A minibinder against an AraC-type DNA-binding protein

The surface we are looking at is one face of a long helix near the start of an AraC-type DNA-binding protein. Small alanines alternate there with leucines and a phenylalanine, charged side chains line the edge, and a loop from the far end of the chain lies alongside. A minibinder of 64 residues covers this face with two helices and its own N-terminal tail.

The target sequence: MCHPALKEALTFARHLEDLARLRRVRDRLDREYALPLDVEALARGVRMPAGLLSRQFLLAYGQAPHGYLTARRIERAVAILCRGGPGAPGVAEIRSAVGCPSPETFGARFTAVVGVPPGVYRRQAARGGADLPPDDAGQVPGPVRNREARLPEPRLA

The starting binder: LNMSKQELLDIARRHAEAVKADGASDEELDELLGIFLRIAGQLFGDDPELERRLRRIFEEVKAQ

Backbone model:
Amino acid sequence: MCHPALKEALTFARHLEDLARLRRVRDRLDREYALPLDVEALARGVRMPAGLLSRQFLLAYGQAPHGYLTARRIERAVAILCRGGPGAPGVAEIRSAVGCPSPETFGARFTAVVGVPPGVYRRQAARGGADLPPDDAGQVPGPVRNREARLPEPRLA
Amino acid sequence: LNMSKQELLDIARRHAEAVKADGASDEELDELLGIFLRIAGQLFGDDPELERRLRRIFEEVKAQ
């Protein structure tokens, strides 16, 4: 075989390049979480076919872009609800602000992640005056479990 | 993907050295450099110092 080290290096480097593209997509989803999802536009921005982007993103982050986006929206909704108080926005207003158009889907996804419905969570936060700082073990509950793509293990000795 | 500039340089050097030791030509090393330059641009944006350091690594390896 001509240059097994070259074949390995090119394979690794091309994979790393794809991971760098996917990181840019993740960063855009994190920034623009309240906007409607447009997978074709995301794919054009990193010069990948949309089908390939979705599959590669799933492999790298454990969720397809839609699932990742939904989890990010719930994470933001939790942060807003946690900081309630007089004049704080209502649940429907928060749902709209994070870009979730369906109250039923929002309620179901919020409950699946947080363990209680949004209205209940709001009332619990208001009743307890819960202004909880994050700690290492108790960071703000994030529905996003895999926010960093992992590098392949280097083979070189 | 959480990678520092120094980690990218270290990875590039390790691969370039292994590829050179395996008998790769300067042209083959340049193909690999091209990919690492694109990676640097995607992770860190326009960074001429990082590009210079990557090119220097590959020139040093070619001279071995």

All the structures and binding effects here come from computation, so however plausible they look, they remain unmeasured predictions. Each candidate carries a pair of mutations in the binder and is compared with the reference, the best design so far, which at first is the starting binder.

We begin on the binder's second helix with E28R and E31N. E28 rests against the target's L6, while E31 touches the target's L10 and forms a salt bridge with its R14. Predicted affinity decreases sharply. The candidate cannot be placed on the target with confidence, so its contacts are unknown. Removing two negative charges and adding a positive one may be a poor match for this arginine-rich helix.

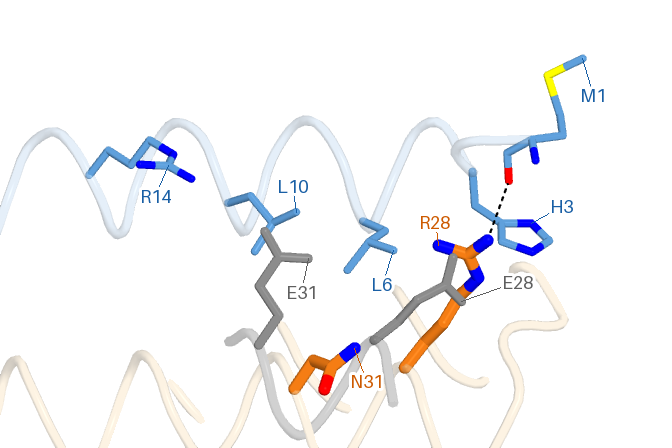
E28R and E31N near the target's H3, L6, L10 and R14, with old side chains in gray, new ones in orange and target residues in blue. Here and below, any dashes link polar atoms that lie close in one sampled model; a bond that most other predictions lack is treated as absent in the text.

The next candidate combines E28F with R38L. Binder E28, as we saw, meets the target's L6, and R38 makes a salt bridge with the target's E17. Again there is a large decrease in predicted affinity, and no reliable binding position emerges. Leucine cannot pair with a glutamate, and phenylalanine may be too bulky at 28, but we cannot separate the two effects.

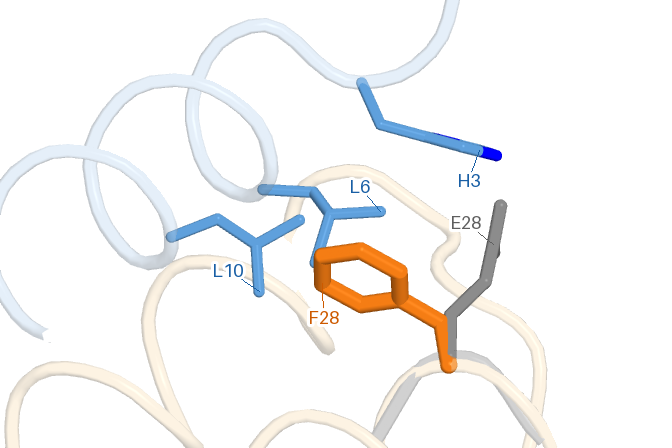
E28F, laid onto the earlier design's pose, beside the target's H3, L6 and L10.

Now take L1F and R38I. The binder's L1 nestles among the target's L16, L19, A20 and R23, with its backbone hydrogen bonded to the target's E148 and A149, and R38 is the partner of the target's E17. Predicted affinity decreases steeply. F1 keeps those hydrogen bonds and reaches the target's L151. I38 still touches E17 but cannot offset its charge, and binder F36 leaves the target's A13. With the tail still seated, the missing salt bridge is the likelier cause.

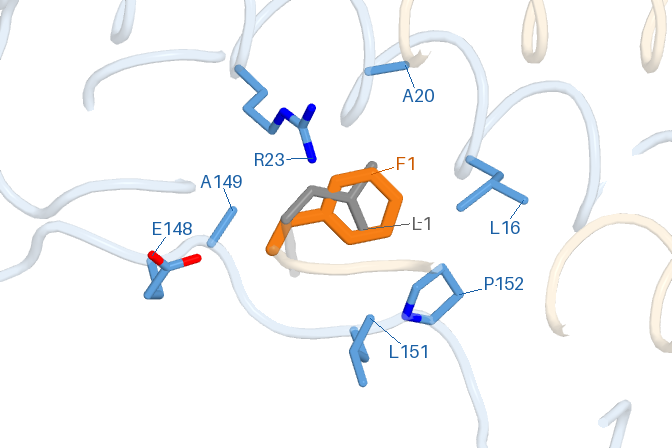
L1F among the target's L16, A20, R23, E148, A149 and L151.

What about R14A with R38K? The binder's own R14 only grazes the target's P154 and L156, while R38 holds the target's E17. The result is a decrease in predicted affinity. A14 makes no lasting contact, and K38, though positive and still beside E17, forms no salt bridge. Perhaps this pairing needs the reach and the broad hydrogen-bonding tip of arginine, although the change at 14 could contribute.

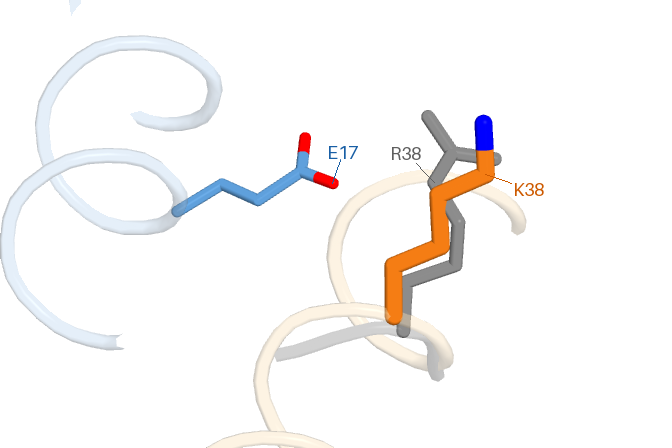
R38K next to the target's E17.

L1F and M3G both alter the tail, where L1 sits between the target's helix and loop and M3 leans on the target's L16 and L151. Predicted affinity decreases. F1 now touches only L16, its backbone hydrogen bonds gone, and G3 merely brushes the target's R23. Since F1 stayed seated when methionine was present, M3 probably helps hold the tail in place. Glycine offers no side chain and makes the backbone more flexible.

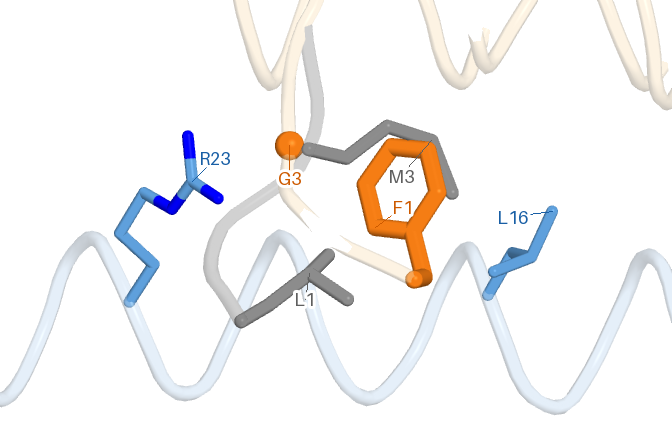
L1F and M3G near the target's L16 and R23, with the old binder laid onto the new pose.

Next come L1H and I11V. L1 lies against the patch around the target's L16 and L19, and I11, on the binder's first helix, meets the target's F12. This pair brings a large decrease in predicted affinity. V11 keeps its contact, but H1 has no stable hold on the target at all. Histidine is probably too polar for the spot that leucine filled.

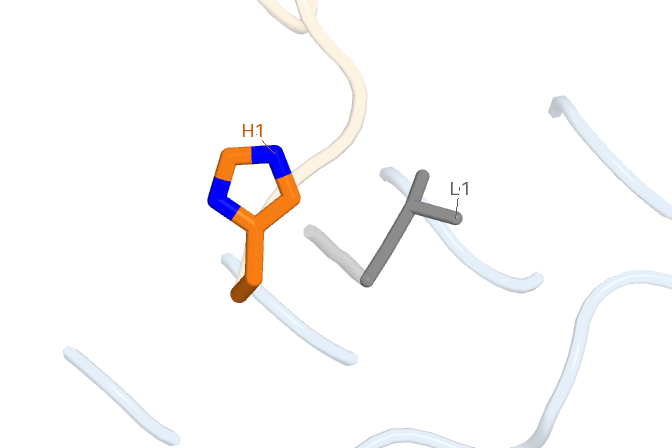
L1H, with the old binder laid onto the new pose and no target residue close enough to draw.

V19L and I39M change one residue on each helix. Binder V19 touches the target's A5 and L6, and I39 spans the target's A13, L16 and E17. Predicted affinity decreases greatly, and the complex is too uncertain for us to read contacts. Both replacements remain hydrophobic, so the trouble may be shape, with longer side chains crowding a close fit.

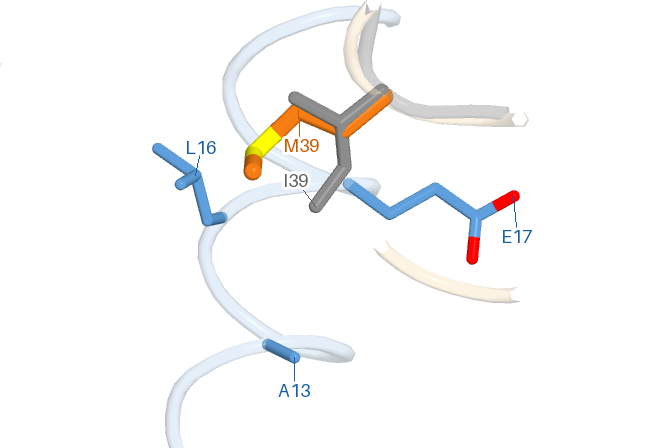
I39M, laid onto the earlier design's pose, by the target's A13, L16 and E17.

Consider A18S and L43I. Binder A18 is only just in reach of the target's A5, whereas L43 lies against the target's A20 and R23. We see predicted affinity decrease. S18 remains marginal, I43 keeps A20 but loses R23, and binder L1 gives up its hydrogen bonds to the target's loop. L1 and L43 share a patch, so isoleucine's earlier branch point may disturb the neighboring tail.

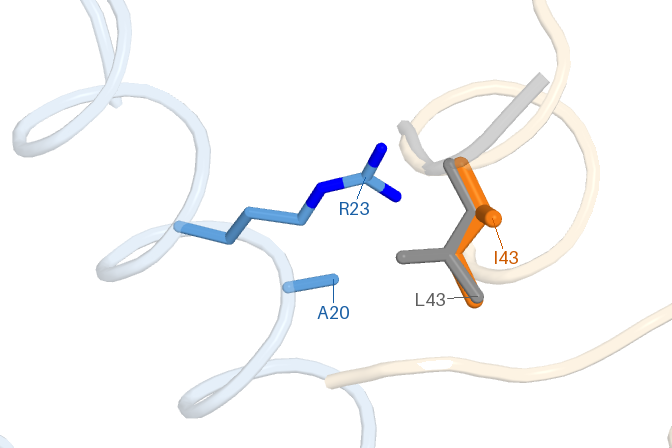
L43I beside the target's A20 and R23.

In the candidate with L8I and L32P, the original L8 makes faint contact with the target's L16, and L32 covers the target's A9 and L10. The decrease in predicted affinity is large. I8 loses touch, while P32 trades A9 for the target's L6 and keeps L10. Proline cannot donate the backbone hydrogen bond a helix needs, so it plausibly distorts the binder's second helix.

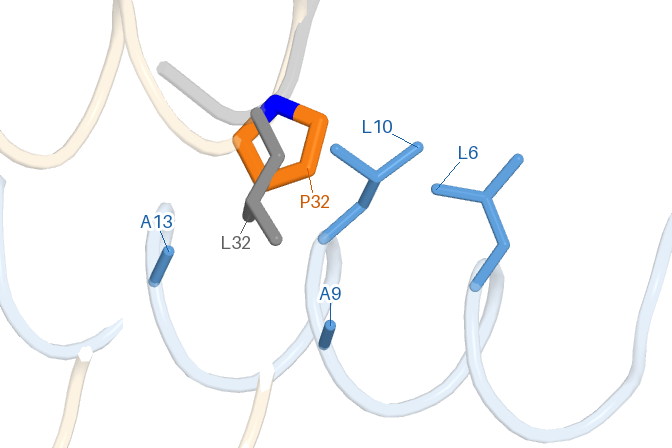
L32P near the target's L6, A9, L10 and A13.

R14V and I35W follow. Binder R14 skims the target's loop, and I35 sits over the target's A13. Predicted affinity is essentially unchanged, and the reference stays. V14 has no persistent contact, while W35 spreads across the target's A13, R14 and E17. Meanwhile binder E31 loses its salt bridge, L32 leaves the target's L10, and F36 leaves A13. The large ring seems to gain about as much as it displaces.

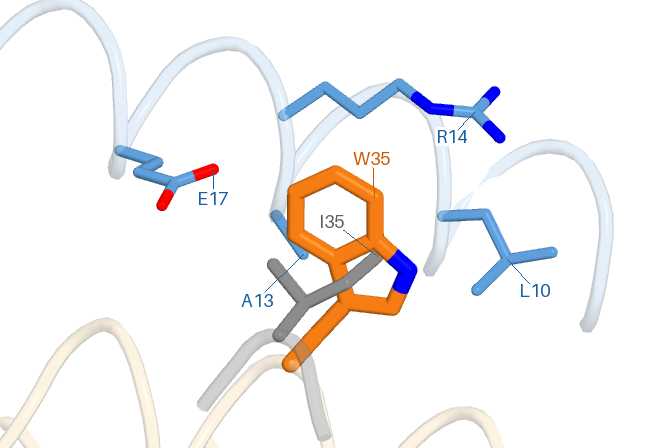
I35W with the target's L10, A13, R14 and E17.

Two tyrosines arrive with F36Y and L43Y. Binder F36 contacts the target's A13, and L43 contacts the target's A20 and R23. Here predicted affinity decreases. Y36 only skirts the target's F12. Y43 keeps A20 and hydrogen bonds to the backbone of the target's L16, but binder L1 loses both of those residues and M3 loses L16. The new bond may come at the price of crowding out the tail.

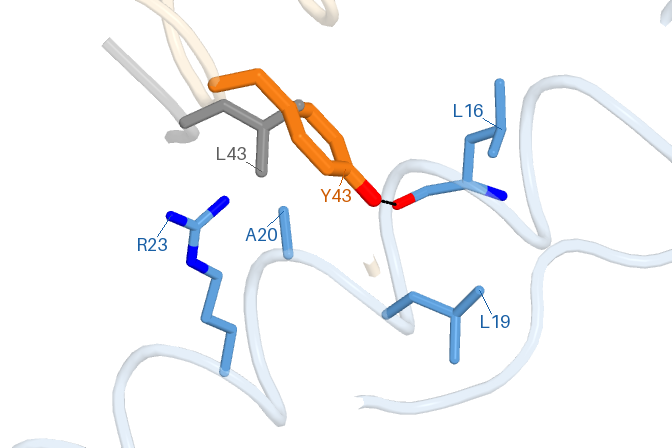
L43Y among the target's L16, L19, A20 and R23.

We return to L1F, this time with D22E. L1 occupies its place by the target's loop, and binder D22 hydrogen bonds with the target's H3 and the backbone of its A5. Predicted affinity decreases. Yet F1 keeps the leucine's contacts and adds the target's L151, and E22 keeps its hydrogen bonds and adds the target's P4. Binder L43 does slip off the target's R23, but the contacts do not clearly explain the result.

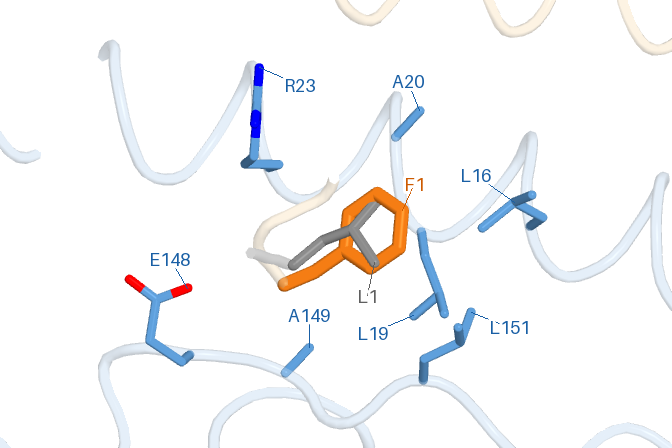
L1F against the target's L16, L19, A20, R23, E148, A149 and L151.

Now R14Q and E28D. Binder R14 has its glancing contact with the target's P154 and L156, and E28 rests on the target's L6. Predicted affinity increases, and this candidate becomes the reference, carrying both mutations forward. Q14 makes no regular contact, D28 still touches L6, and binder A24 now meets the target's H3. The shorter acid may let this end settle closer, and losing an arginine may ease repulsion from the target's positive charges. Neither mutation can be credited alone.

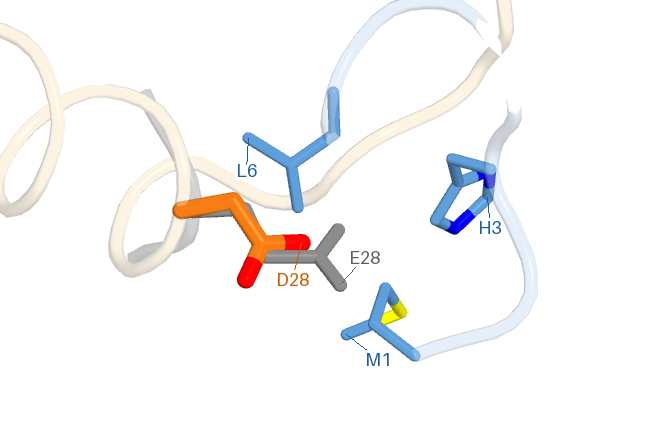
E28D near the target's M1, H3 and L6.

On this new reference we try D28K and L43F. D28 touches the target's L6, and L43 the target's A20 and R23. A decrease in predicted affinity follows. K28 keeps L6 but reverses the charge. F43 extends to the target's L16, while binder L1 loses L16, A20 and a hydrogen bond to R23. As with tyrosine, a ring at 43 appears to compete with the tail, and the lysine may add to the cost.

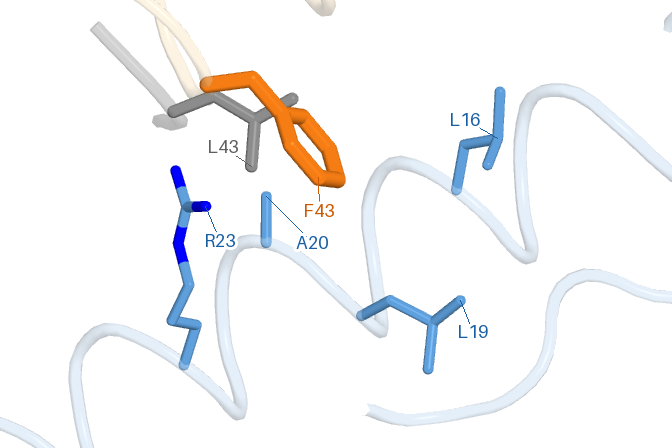
L43F with the target's L16, L19, A20 and R23.

L1E and R38Q replace the leucine tucked beside the target's L16, L19, A20 and L151, and the arginine paired with the target's E17. Predicted affinity decreases by a wide margin. E1 retains only a faint contact with the target's E148, and Q38 touches E17 without a salt bridge. A negative charge probably suits neither the hydrophobic patch nor the nearby E148, and glutamine cannot replace an ion pair.

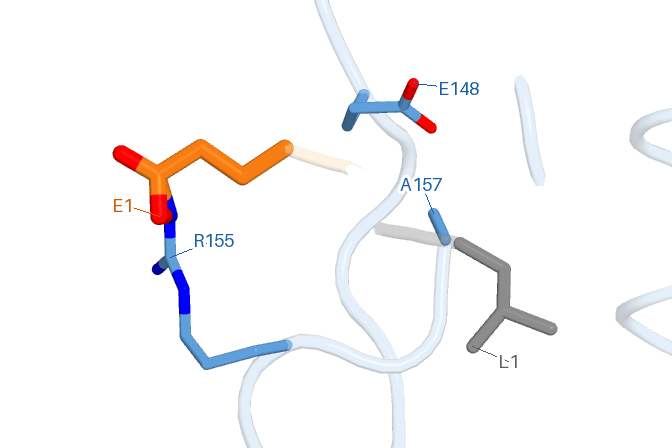
L1E near the target's E148, R155 and A157, with the old binder laid onto the new pose.

We move to H15L and Q42L. Binder H15 lies on the target's A9 and F12, and Q42 touches the target's A20 and hydrogen bonds to its R24. With these, predicted affinity increases, and both are kept in a new reference. L15 covers A9, F12 and the target's L156, while L42 meets A20 and the target's R21. The side-chain hydrogen bond goes, and binder I11, V19 and I39 each shed a contact. Burying nonpolar surface may outweigh those losses, though we cannot apportion the gain between the leucines.

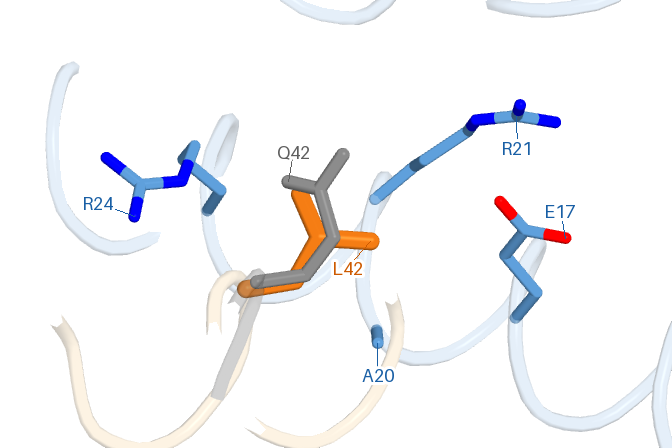
Q42L beside the target's E17, A20, R21 and R24.

With N2L and G41K we change residues that bond through their backbones, N2 to the target's E148 and G41 to the target's R24. Predicted affinity holds about level, so neither is adopted. L2 keeps its bond, as a backbone interaction can whatever the side chain. K41 only grazes R24, and binder L1 loses its bond to the target's A149, while I11 regains the target's F12. These small shifts may cancel.

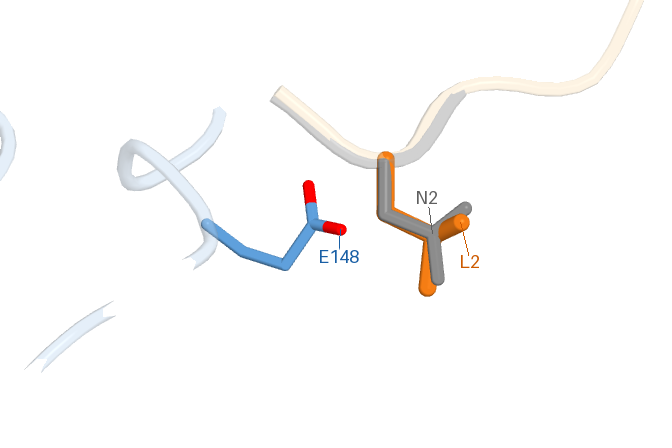
N2L next to the target's E148.

Then there are I11H and L43M. Binder I11 now lightly brushes the target's F12 and L151, and L43 lies on the target's A20 and R23, with a backbone hydrogen bond to the latter. Predicted affinity shows no real change, and the reference stands. H11 settles against F12 and binder Q14 and L15 gain contacts with the target's loop, while M43 loosens its hold. Gains along the first helix may offset that loss.

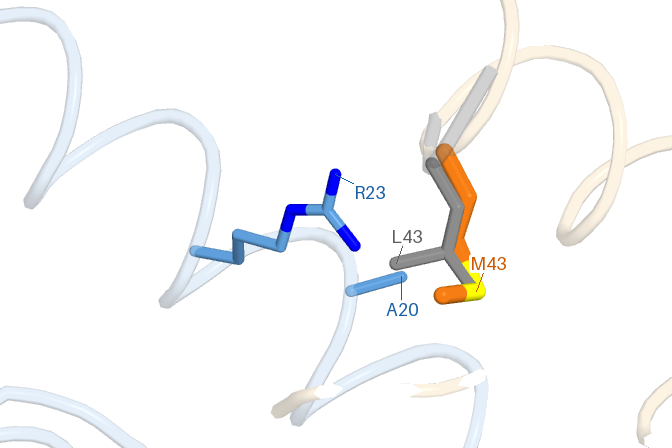
L43M near the target's A20 and R23.

The best design overall is therefore the one carrying R14Q, H15L, E28D and Q42L. It has a confidently modelled interface and a large increase in predicted affinity over the start.

Its sequence: LNMSKQELLDIARQLAEAVKADGASDEDLDELLGIFLRIAGLLFGDDPELERRLRRIFEEVKAQ

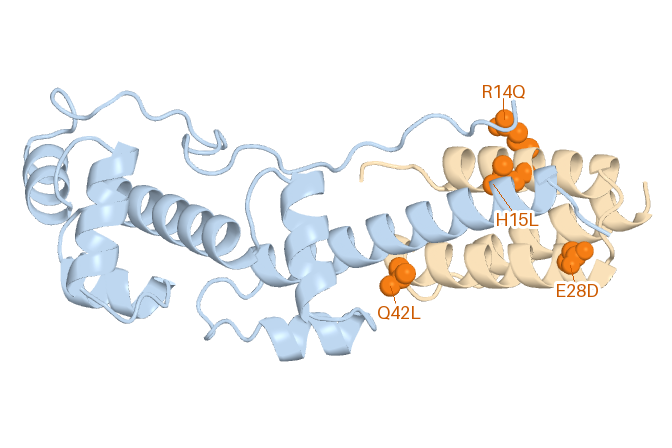
The final complex, with the target in pale blue, the binder in pale orange and the side chains that differ from the start as orange spheres.

So what does this target want? Bearing in mind that the mutations came in pairs, the predictions favor a hydrophobic tail, with binder L1 and M3 against the target's L16 and the tail's backbone bonded to the loop at E148 and A149. Along the helical face they favor aliphatic side chains, with binder L15 over the target's A9 and F12, L42 and L43 around its A20, and V19, L32 and I39 retained. At the edges they favor arginine at binder position 38 for the target's E17, aspartates at 22 and 28 near the start of the target's helix, and glutamine at 14, with E31 still paired to the target's R14.

Binder positions 2, 11, 35 and 41 appear more forgiving. The predictions argue against a polar residue at 1, glycine at 3, proline at 32, a positive or bulky residue at 28, any tested replacement for R38, and aromatic rings at 43, where added contacts seem to come at the tail's expense.